Researcher: A binder for this site on a DUF2147 domain-containing protein from Bacteroidota has to cover greasy loop residues while accommodating charged side chains on the nearby strands. I want to know how a 94-residue helical minibinder can do both.

The target sequence is: MKKVYLTLILLTITISNVVAQNTPSDKIVGLWMSQEKDGKIEIYKSNNKYFGKLIWGKTMYEADGVTSKKDDKNKDKNLRSRKLKDLIILTDFVYRDGVWDDGEIYDAYSGKTYSCTMKLTNGKLNIRGYIGISLLGRTAIWEKVK

The starting binder is: SREELLRKVRERIEELEELLERLEAKIEEEAGRDPGSPRLAYMLKLRDAILLVLEIFREKLANPGEKSSDYQEAVLYDDEINRRFVEEIRRVIA

Predicted complex (target, then binder):
Amino acid sequence: MKKVYLTLILLTITISNVVAQNTPSDKIVGLWMSQEKDGKIEIYKSNNKYFGKLIWGKTMYEADGVTSKKDDKNKDKNLRSRKLKDLIILTDFVYRDGVWDDGEIYDAYSGKTYSCTMKLTNGKLNIRGYIGISLLGRTAIWEKVK
Amino acid sequence: SREELLRKVRERIEELEELLERLEAKIEEEAGRDPGSPRLAYMLKLRDAILLVLEIFREKLANPGEKSSDYQEAVLYDDEINRRFVEEIRRVIA
């Protein structure tokens, strides 16, 4: 979770792509489509943490089909003019023992941020957002885009 | 029905506000006993959950026709999740 490990990981990655493929935590990096086919996200690694940005959503565009809707429900009025397209909605996940944990998911529809965990099960990404405690949560299933 | 949902939401707000007051008293008590305790840490997390649920409920009362996100729907419409949440709060403050 700390910057020191990012430096070490970068050095090993520059040695070989095979080393990067043997890093279990990097298995979630890439493009994912929701099982309901209503959203696409790109998961990436930065500073030894994992993030996700909204690539496409079924309701992401205005009625013209080309103008991205804006982040107009955000509690910070200075952020409300941001486009939903490419918005970072998954932040600060740390891999521990088979789980990407300690992260958050931003729900632009409500302007609210939830605690979040991710797990891989049978090649599918289970993203669970929850309110404070895991009892108050919802899990969505995402499939890797080839 | 919308009327039934809003009635349940109002009742749940009243219940959670009462439970929040009791939980905050327990938090103060535990903070005085052992400010580093795992029990205190969990109570603070539970308090934050109650506050966010109350925010969701109050927004629904203020704007009943607005669509809710997938994350808000479990809180608004799932009676079993709400019952289990209240049970957990009551267990912690017992």
């Amino acid at each position: 979770m700390k910057k020191v490990y990012l430096t070490l990981i970068l050095l090993t990655i520059t040695i070989s792509n095979v080393v990067a493929q043997n890093t279990p935590s990097d298995k979630i990096v890439g493009l994912w489509m929701s099982q309901e086919k209503d959203g696409k996200i790109e998961i990436y690694k930065s500073n030894n943490k994992y993030f996700g940005k909204l690539i496409w959503g079924k309701t992401m565009y205005e009625a013209d089909g080309v103008t991205s809707k804006k982040d107009d429900k955000n509690k910070d009025k200075n952020l409300r003019s941001r486009k939903l397209k490419d918005l970072i909605i998954l932040t600060d996940f740390v891999y521990r023992d088979g789980v990407w944990d300690d992260g958050e998911i931003y729900d632009a529809y409500s302007g609210k941020t939830y605690s979040c965990t991710m797990k891989l099960t049978n090649g599918k990404l289970n993203i669970r957002g929850y309110i404070g405690i895991s009892l108050l949560g919802r899990t969505a299933i995402w499939e890797k885009v080839k | 029905s919308r009327e039934e949902l809003l009635r349940k939401v109002r009742e749940r707000i009243e219940e959670l506000e009462e439970l929040l007051e009791r939980l905050e008293a327990k938090i103060e008590e535990e903070a005085g006993r052992d400010p580093g305790s795992p029990r205190l840490a969990y109570m603070l997390k539970l308090r934050d959950a109650i506050l966010l649920v109350l925010e969701i409920f109050r927004e629904k009362l203020a704007n009943p026709g607005e669509k809710s996100s997938d994350y808000q729907e479990a809180v608004l419409y799932d009676d079993e999740i709400n019952r289990r949440f209240v049970e957990e709060i009551r267990r912690v403050i017992a």

Modeller: Every structure and every effect on binding here is a computed judgement of a predicted interface, not a measurement. Mutations are always in the binder, and each design is built on and compared with the baseline, the best design so far.

Researcher: Is p.Lys67Leu expected to keep, gain or lose binding?

Modeller: It is likely to keep it, and the baseline stands. Either residue in this binder loop rests against target Tyr109 and hydrogen-bonds to it through the backbone, which suggests the positive charge is dispensable.

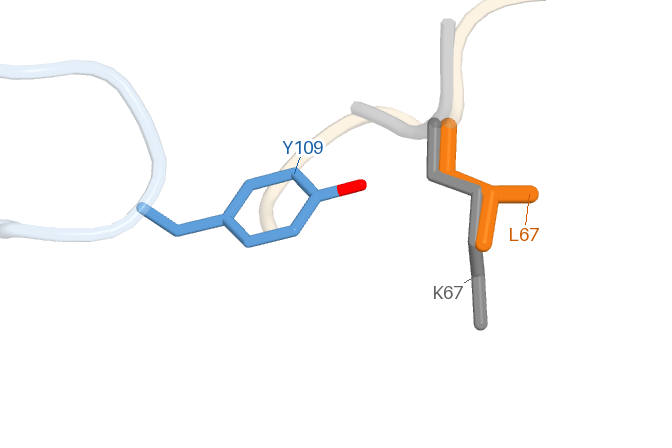
The p.Lys67Leu site beside target Tyr109, with the old side chain gray, the new one orange and target residues blue. In every panel, a dashed line is a polar contact in that particular model; a bond that most other predictions lack is treated as absent in the text.

Researcher: Does p.Tyr42Trp + p.Gln72Tyr + p.Phe85Val reduce affinity?

Modeller: Yes, predicted affinity falls sharply, and no reliable pose emerges. Binder Tyr42 and Gln72 only graze the target, whereas Phe85 in helix 4 lies against target Ile133 and Leu136. Shrinking that ring may be costly, but the three mutations cannot be separated.

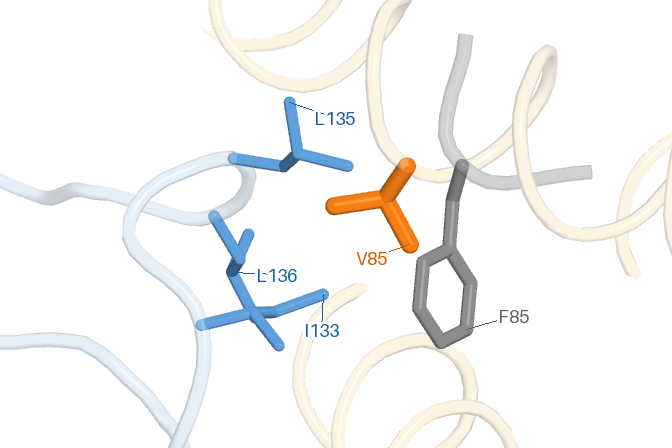
The p.Phe85Val site with target Ile133, Leu135 and Leu136.

Researcher: In short, what is the expected effect of p.Asp70Pro?

Modeller: It is expected to enhance binding, and it becomes the baseline. Both residues sit against target Arg138, while binder Lys45 loses its contact with target Gly132. The contacts do not explain the gain; perhaps a modest nonpolar side chain suits the start of helix 3 better than an acid.

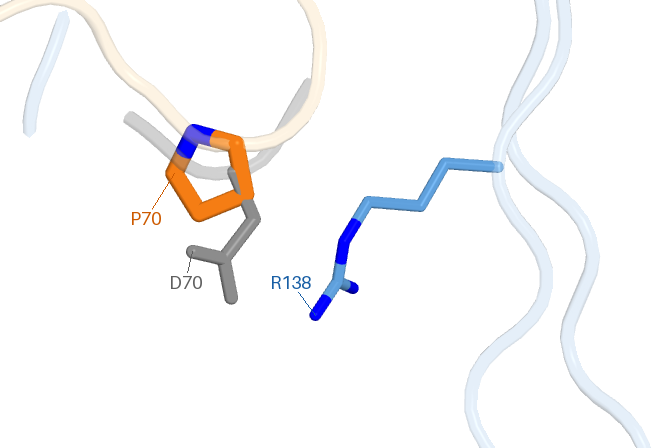
The p.Asp70Pro site with target Arg138.

Researcher: Is the effect of p.Ala49Phe + p.Lys67Val on affinity positive, negative or null?

Modeller: Strongly negative in the prediction, with no trustworthy pose. Binder Lys67 touches target Tyr109 but tolerates leucine, so suspicion falls on Ala49 in helix 2. It sits close to target Ile131, Gly132 and Ile133, where a phenyl ring probably has no room.

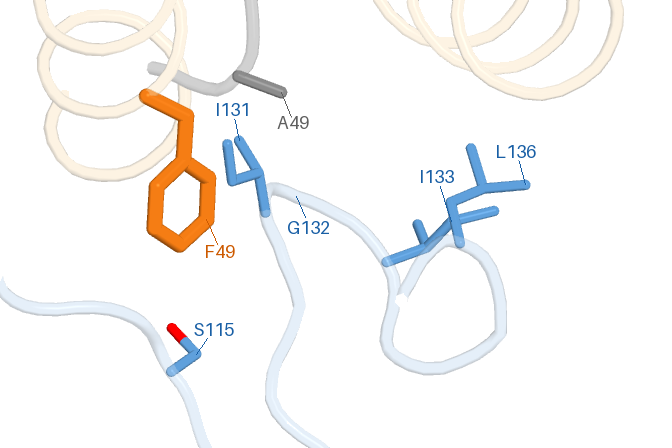
The p.Ala49Phe site with target Ile131, Gly132, Ile133 and Leu136.

Researcher: True or false: p.Arg84Ile would outperform the baseline in binding.

Modeller: False, it is predicted to underperform badly. Both side chains reach from helix 4 to target Leu135, and binder Ala49 and Ile81 even gain contacts, so the packing offers no explanation. Arginine may suit a partly exposed position, with its stem against the leucine and its charge in water.

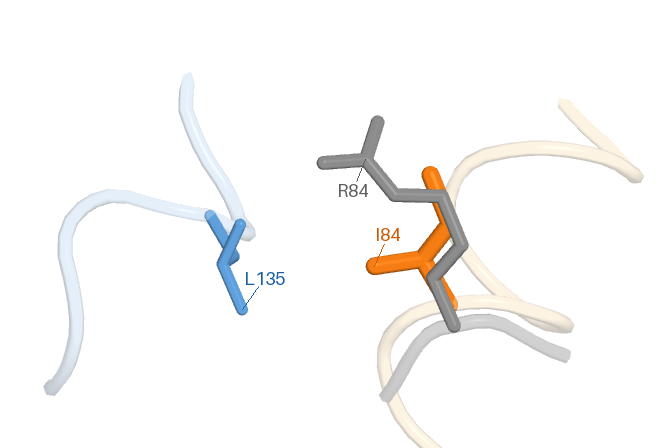
The p.Arg84Ile site with target Leu135.

Researcher: Should p.Leu46Val + p.Lys67Pro + p.Pro70Leu keep, gain or lose binding?

Modeller: It is likely to gain, and all three mutations enter the baseline. Binder position 46 lets go of target Ile133, while positions 67 and 70 stay against target Tyr109 and Arg138. Binder Lys45 and Ala49 now meet target Ile133, and binder Ile56 meets target Ile131. That packing may outweigh the salt bridges binder Glu55 loses, though no single mutation can yet take credit.

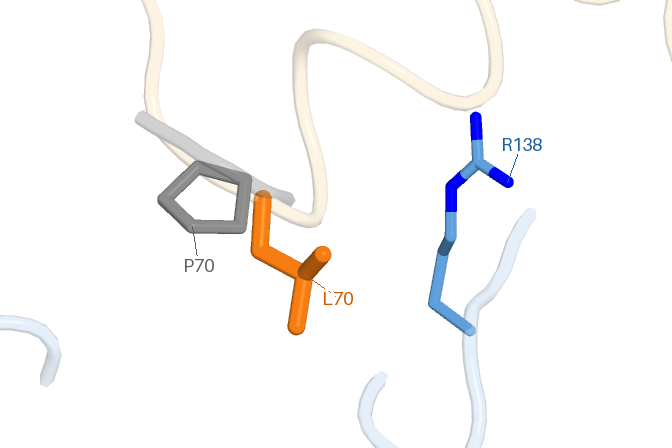
The p.Pro70Leu site with target Arg138.

Researcher: Does p.Glu55Asp + p.Arg84Lys + p.Glu88Lys lower affinity?

Modeller: Yes, it lowers predicted affinity. Binder Asp55 gains salt bridges to target Lys75 and Lys112, and binder Lys88 hydrogen-bonds to the backbone of target Ile133. However, binder positions 84 and 67 release target Leu135 and Tyr109. The new polar contacts apparently fail to repay the lost packing.

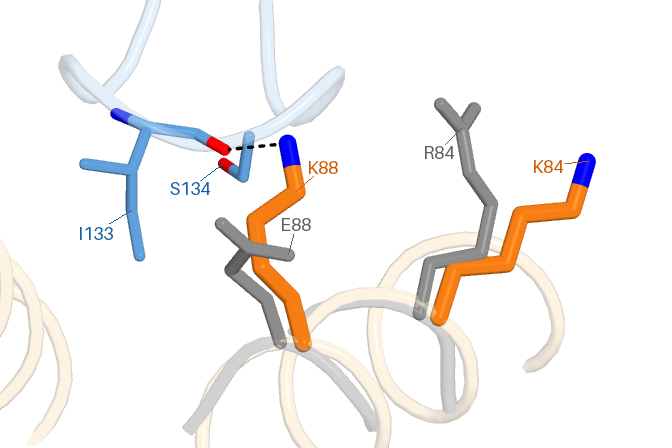
The p.Glu88Lys and p.Arg84Lys sites with target Ile133 and Ser134, the old binder overlaid on the new pose.

Researcher: What effect on binding is expected from p.Leu70Pro alone?

Modeller: It is expected to diminish binding. Proline still touches target Arg138, but binder Lys45 and Ile56 come away from target Ile133 and Ile131, and binder Ser69 switches its hydrogen bond from target Tyr114 to Asp107. Leucine is thus favored in this setting, perhaps through how it seats the binder.

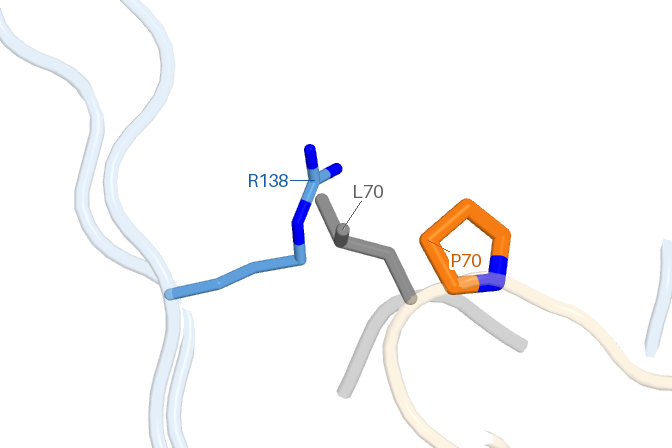
The p.Leu70Pro site with target Arg138.

Researcher: Is p.Leu70Phe + p.Glu88Asp positive, negative or null for affinity?

Modeller: Negative, as modelled. Binder Phe70 extends past target Arg138 to Thr139 and Ala140 and adds a backbone hydrogen bond, while binder position 88 stays marginal. Meanwhile, helix 2 trades several contacts with target Ile131 and Ile133 for others. The larger ring may gain locally at the expense of the overall fit.

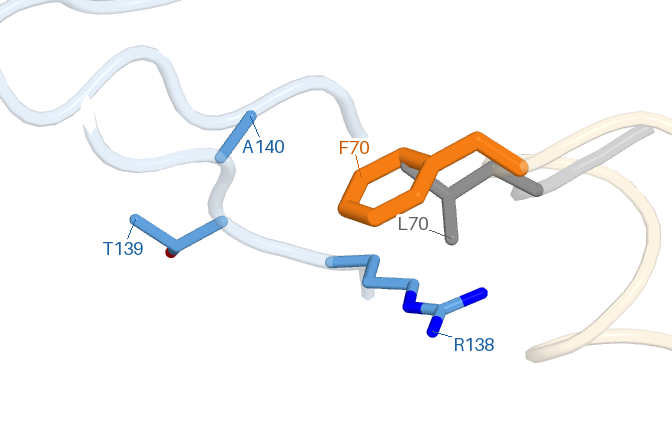
The p.Leu70Phe site with target Arg138, Thr139 and Ala140.

Researcher: True or false: p.Ser68Tyr + p.Tyr71Trp + p.Glu73Asp would bind better than the baseline.

Modeller: False, it is predicted to bind less well. Binder positions 68 and 73 hardly engage the target either way. Tyr71 in helix 3 covers target Ile105, Tyr114, Gly129 and Ile131; tryptophan keeps only Gly129 and picks up Asp107 and Arg138. Exchanging hydrophobic partners for charged ones is a plausible cause.

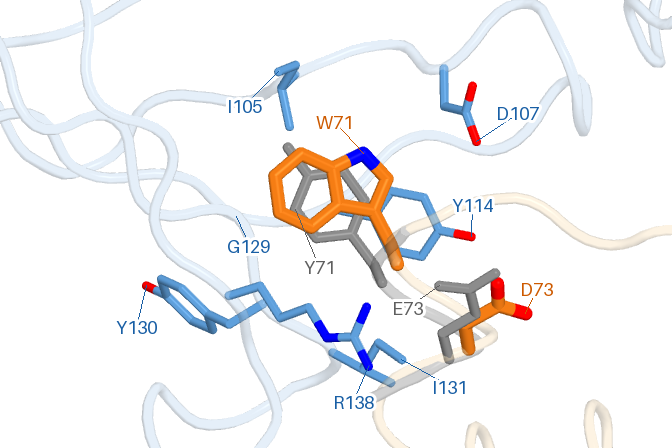
The p.Tyr71Trp and p.Glu73Asp sites with target Ile105, Asp107, Tyr114, Gly129, Ile131 and Arg138.

Researcher: Would p.Tyr42Leu + p.Phe85Val keep, gain or lose binding?

Modeller: It is likely to lose a great deal. Binder Leu42 settles against target Ile133, but binder Val85 only brushes target Leu136, where phenylalanine spans Ile133, Leu135 and Leu136. Both designs carrying this valine fare very poorly, suggesting that the patch needs a large side chain, although neither isolates it.

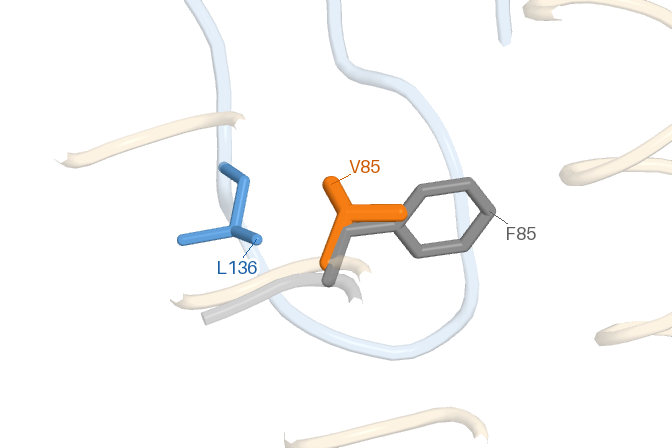
The p.Phe85Val site with target Leu136, the old binder overlaid on the new pose.

Researcher: Does p.Tyr42Arg + p.Ala49Gln + p.Tyr71Trp reduce affinity?

Modeller: Yes, computed affinity drops steeply, and the pose shifts. Binder Arg42 finds no stable partner, and Trp71 loses target Ile131. Binder Gln49 meets that isoleucine in place of alanine's partners, target Gly132 and Ile133. The longer side chain may push helix 2 out of position.

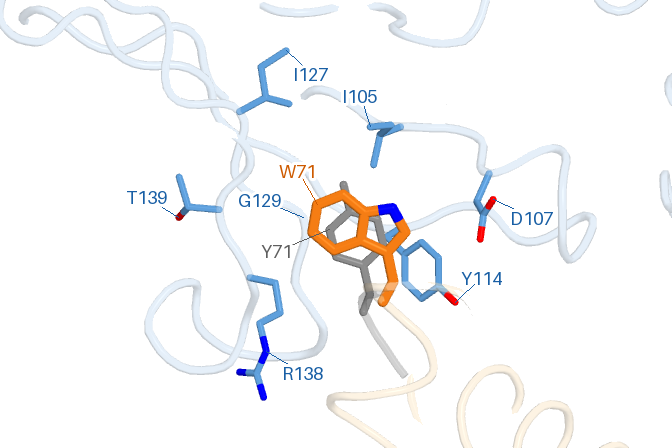
The p.Tyr71Trp site with target Ile105, Asp107, Tyr114, Gly129 and Arg138.

Researcher: What is p.Tyr42Asn + p.Lys45Gln + p.Glu59Ile expected to do to binding?

Modeller: It is expected to diminish it greatly. In helix 2, Asn42 makes no lasting contact and Gln45 preserves the contact with target Ile133. Binder Ile59, however, cannot form glutamate's salt bridge to target Lys112. That is a likely cost, though every design that replaces binder Tyr42 also fares very poorly.

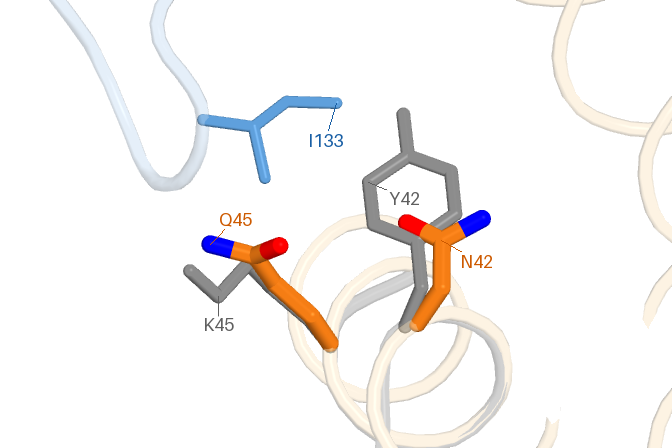
The p.Lys45Gln and p.Tyr42Asn sites with target Ile133, the old binder overlaid on the new pose.

Researcher: Is the effect of p.Leu52His + p.Gln72Ile + p.Glu73Arg positive, negative or null?

Modeller: The predicted effect is negative. Binder His52 keeps leucine's contact with target Ile131 but is more polar, and binder Arg73 has no steady partner. Binder Ile72 now presses on target Lys112, whose salt bridge to binder Glu59 disappears. Either the added polarity or the broken charge pair could be responsible.

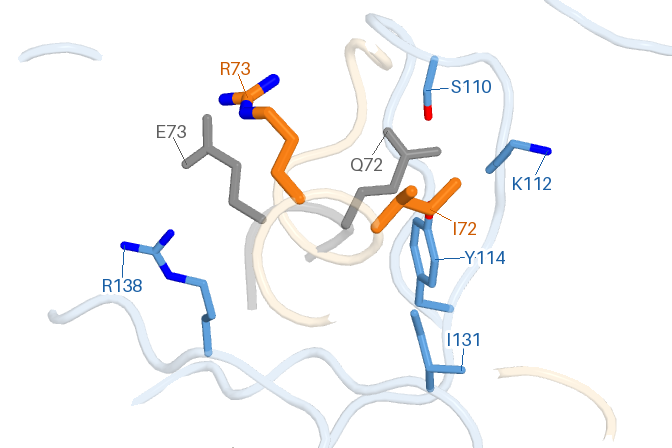
The p.Gln72Ile and p.Glu73Arg sites with target Ser110, Lys112, Tyr114, Ile131 and Arg138.

Researcher: True or false: p.Lys45Tyr + p.Ala49Tyr + p.Glu73Met would outperform the baseline.

Modeller: False, it is predicted to fall far short, with no dependable pose. In the baseline, binder Lys45 and Ala49 lie against the target loop around Ile133, while binder Glu73 is peripheral. Two new rings probably crowd that loop, consistent with the other designs that enlarge position 49.

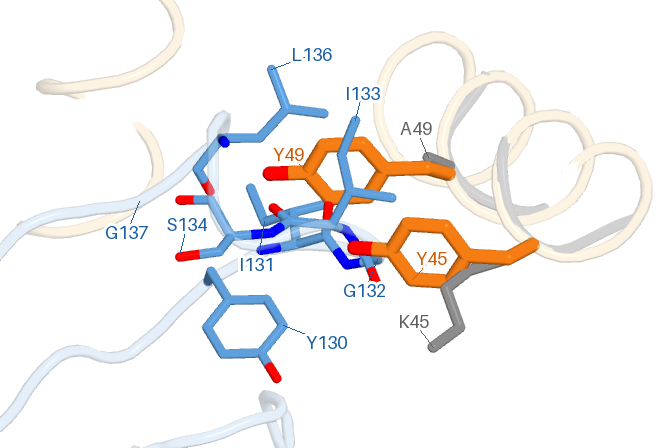
The p.Ala49Tyr and p.Lys45Tyr sites with target Ile131, Gly132, Ile133 and Leu136, the variant overlaid on the earlier design's pose.

Researcher: Is p.Leu70Pro + p.Ala74Ile expected to keep, gain or lose binding?

Modeller: It is likely to gain, and both mutations join the baseline. Binder Pro70 stays against target Arg138. In helix 3, Ala74 reaches only that arginine, whereas isoleucine also covers target Leu136 and Gly137. Since p.Leu70Pro alone is unfavorable on the same baseline, the credit goes to Ile74, probably for filling unused space.

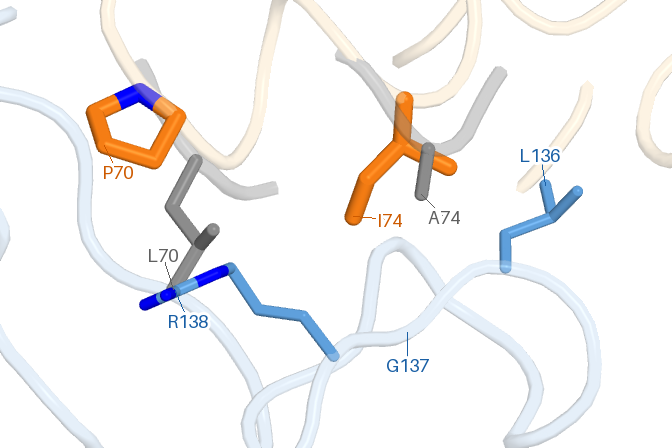
The p.Ala74Ile and p.Leu70Pro sites with target Leu136, Gly137 and Arg138.

Researcher: Does p.Ile74Leu + p.Glu88Phe reduce affinity?

Modeller: Yes, modelled affinity falls. Binder Phe88 gains packing against target Ile133, but binder Leu74 retains only target Gly137, losing Leu136 and Arg138. Leucine and isoleucine are the same size, so the branch point may matter, although the second mutation clouds that inference.

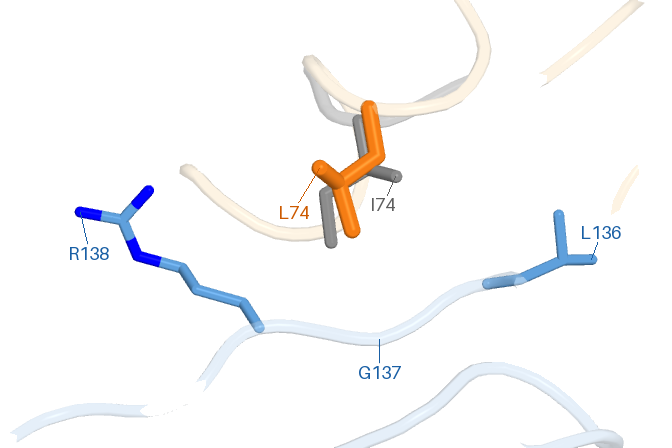
The p.Ile74Leu site with target Leu136, Gly137 and Arg138.

Researcher: Which design ranks highest overall?

Modeller: The one carrying p.Leu46Val + p.Lys67Pro + p.Asp70Pro + p.Ala74Ile relative to the start. It is predicted to bind far better than the starting binder, with a confidently modelled interface.

Its sequence is: SREELLRKVRERIEELEELLERLEAKIEEEAGRDPGSPRLAYMLKVRDAILLVLEIFREKLANPGEPSSPYQEIVLYDDEINRRFVEEIRRVIA

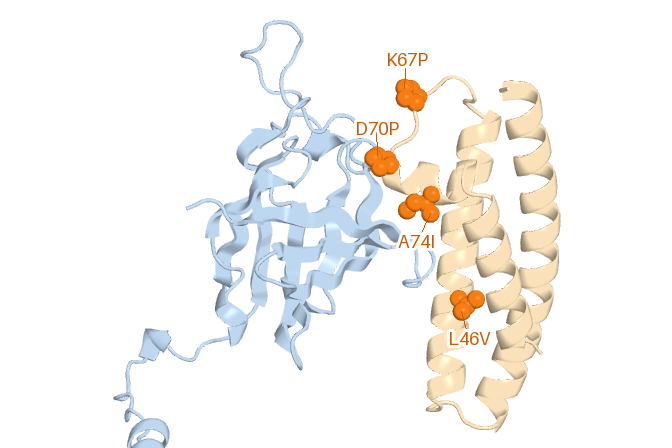
The whole final complex, with the target pale blue, the binder pale orange and side chains that differ from the start as orange spheres.

Researcher: What does this target want from a binder?

Modeller: The predictions favor closely fitted hydrophobic cover for the target loop from Ile131 to Leu136. The binder supplies it with a small Ala49, aliphatic Leu52 and Val75, a large Phe85 and a branched Ile74 that reaches onto the adjoining strand. Binder Tyr71 lies across the target's strands, and binder Arg84 flanks target Leu135.

Around that core, the predictions favor acidic binder residues, especially Glu59, facing target Lys112, and a hydrogen bond from binder Ser69 to target Asp107. At binder position 70, they prefer leucine or proline to aspartate.

They disfavor isoleucine at binder position 84. On the less certain evidence of combined mutations, they also disfavor bulk at 49, valine at 85, tryptophan at 71, leucine at 74 and replacement of Glu59 or Tyr42. Extra contacts at the rim tend not to help when the central packing is lost.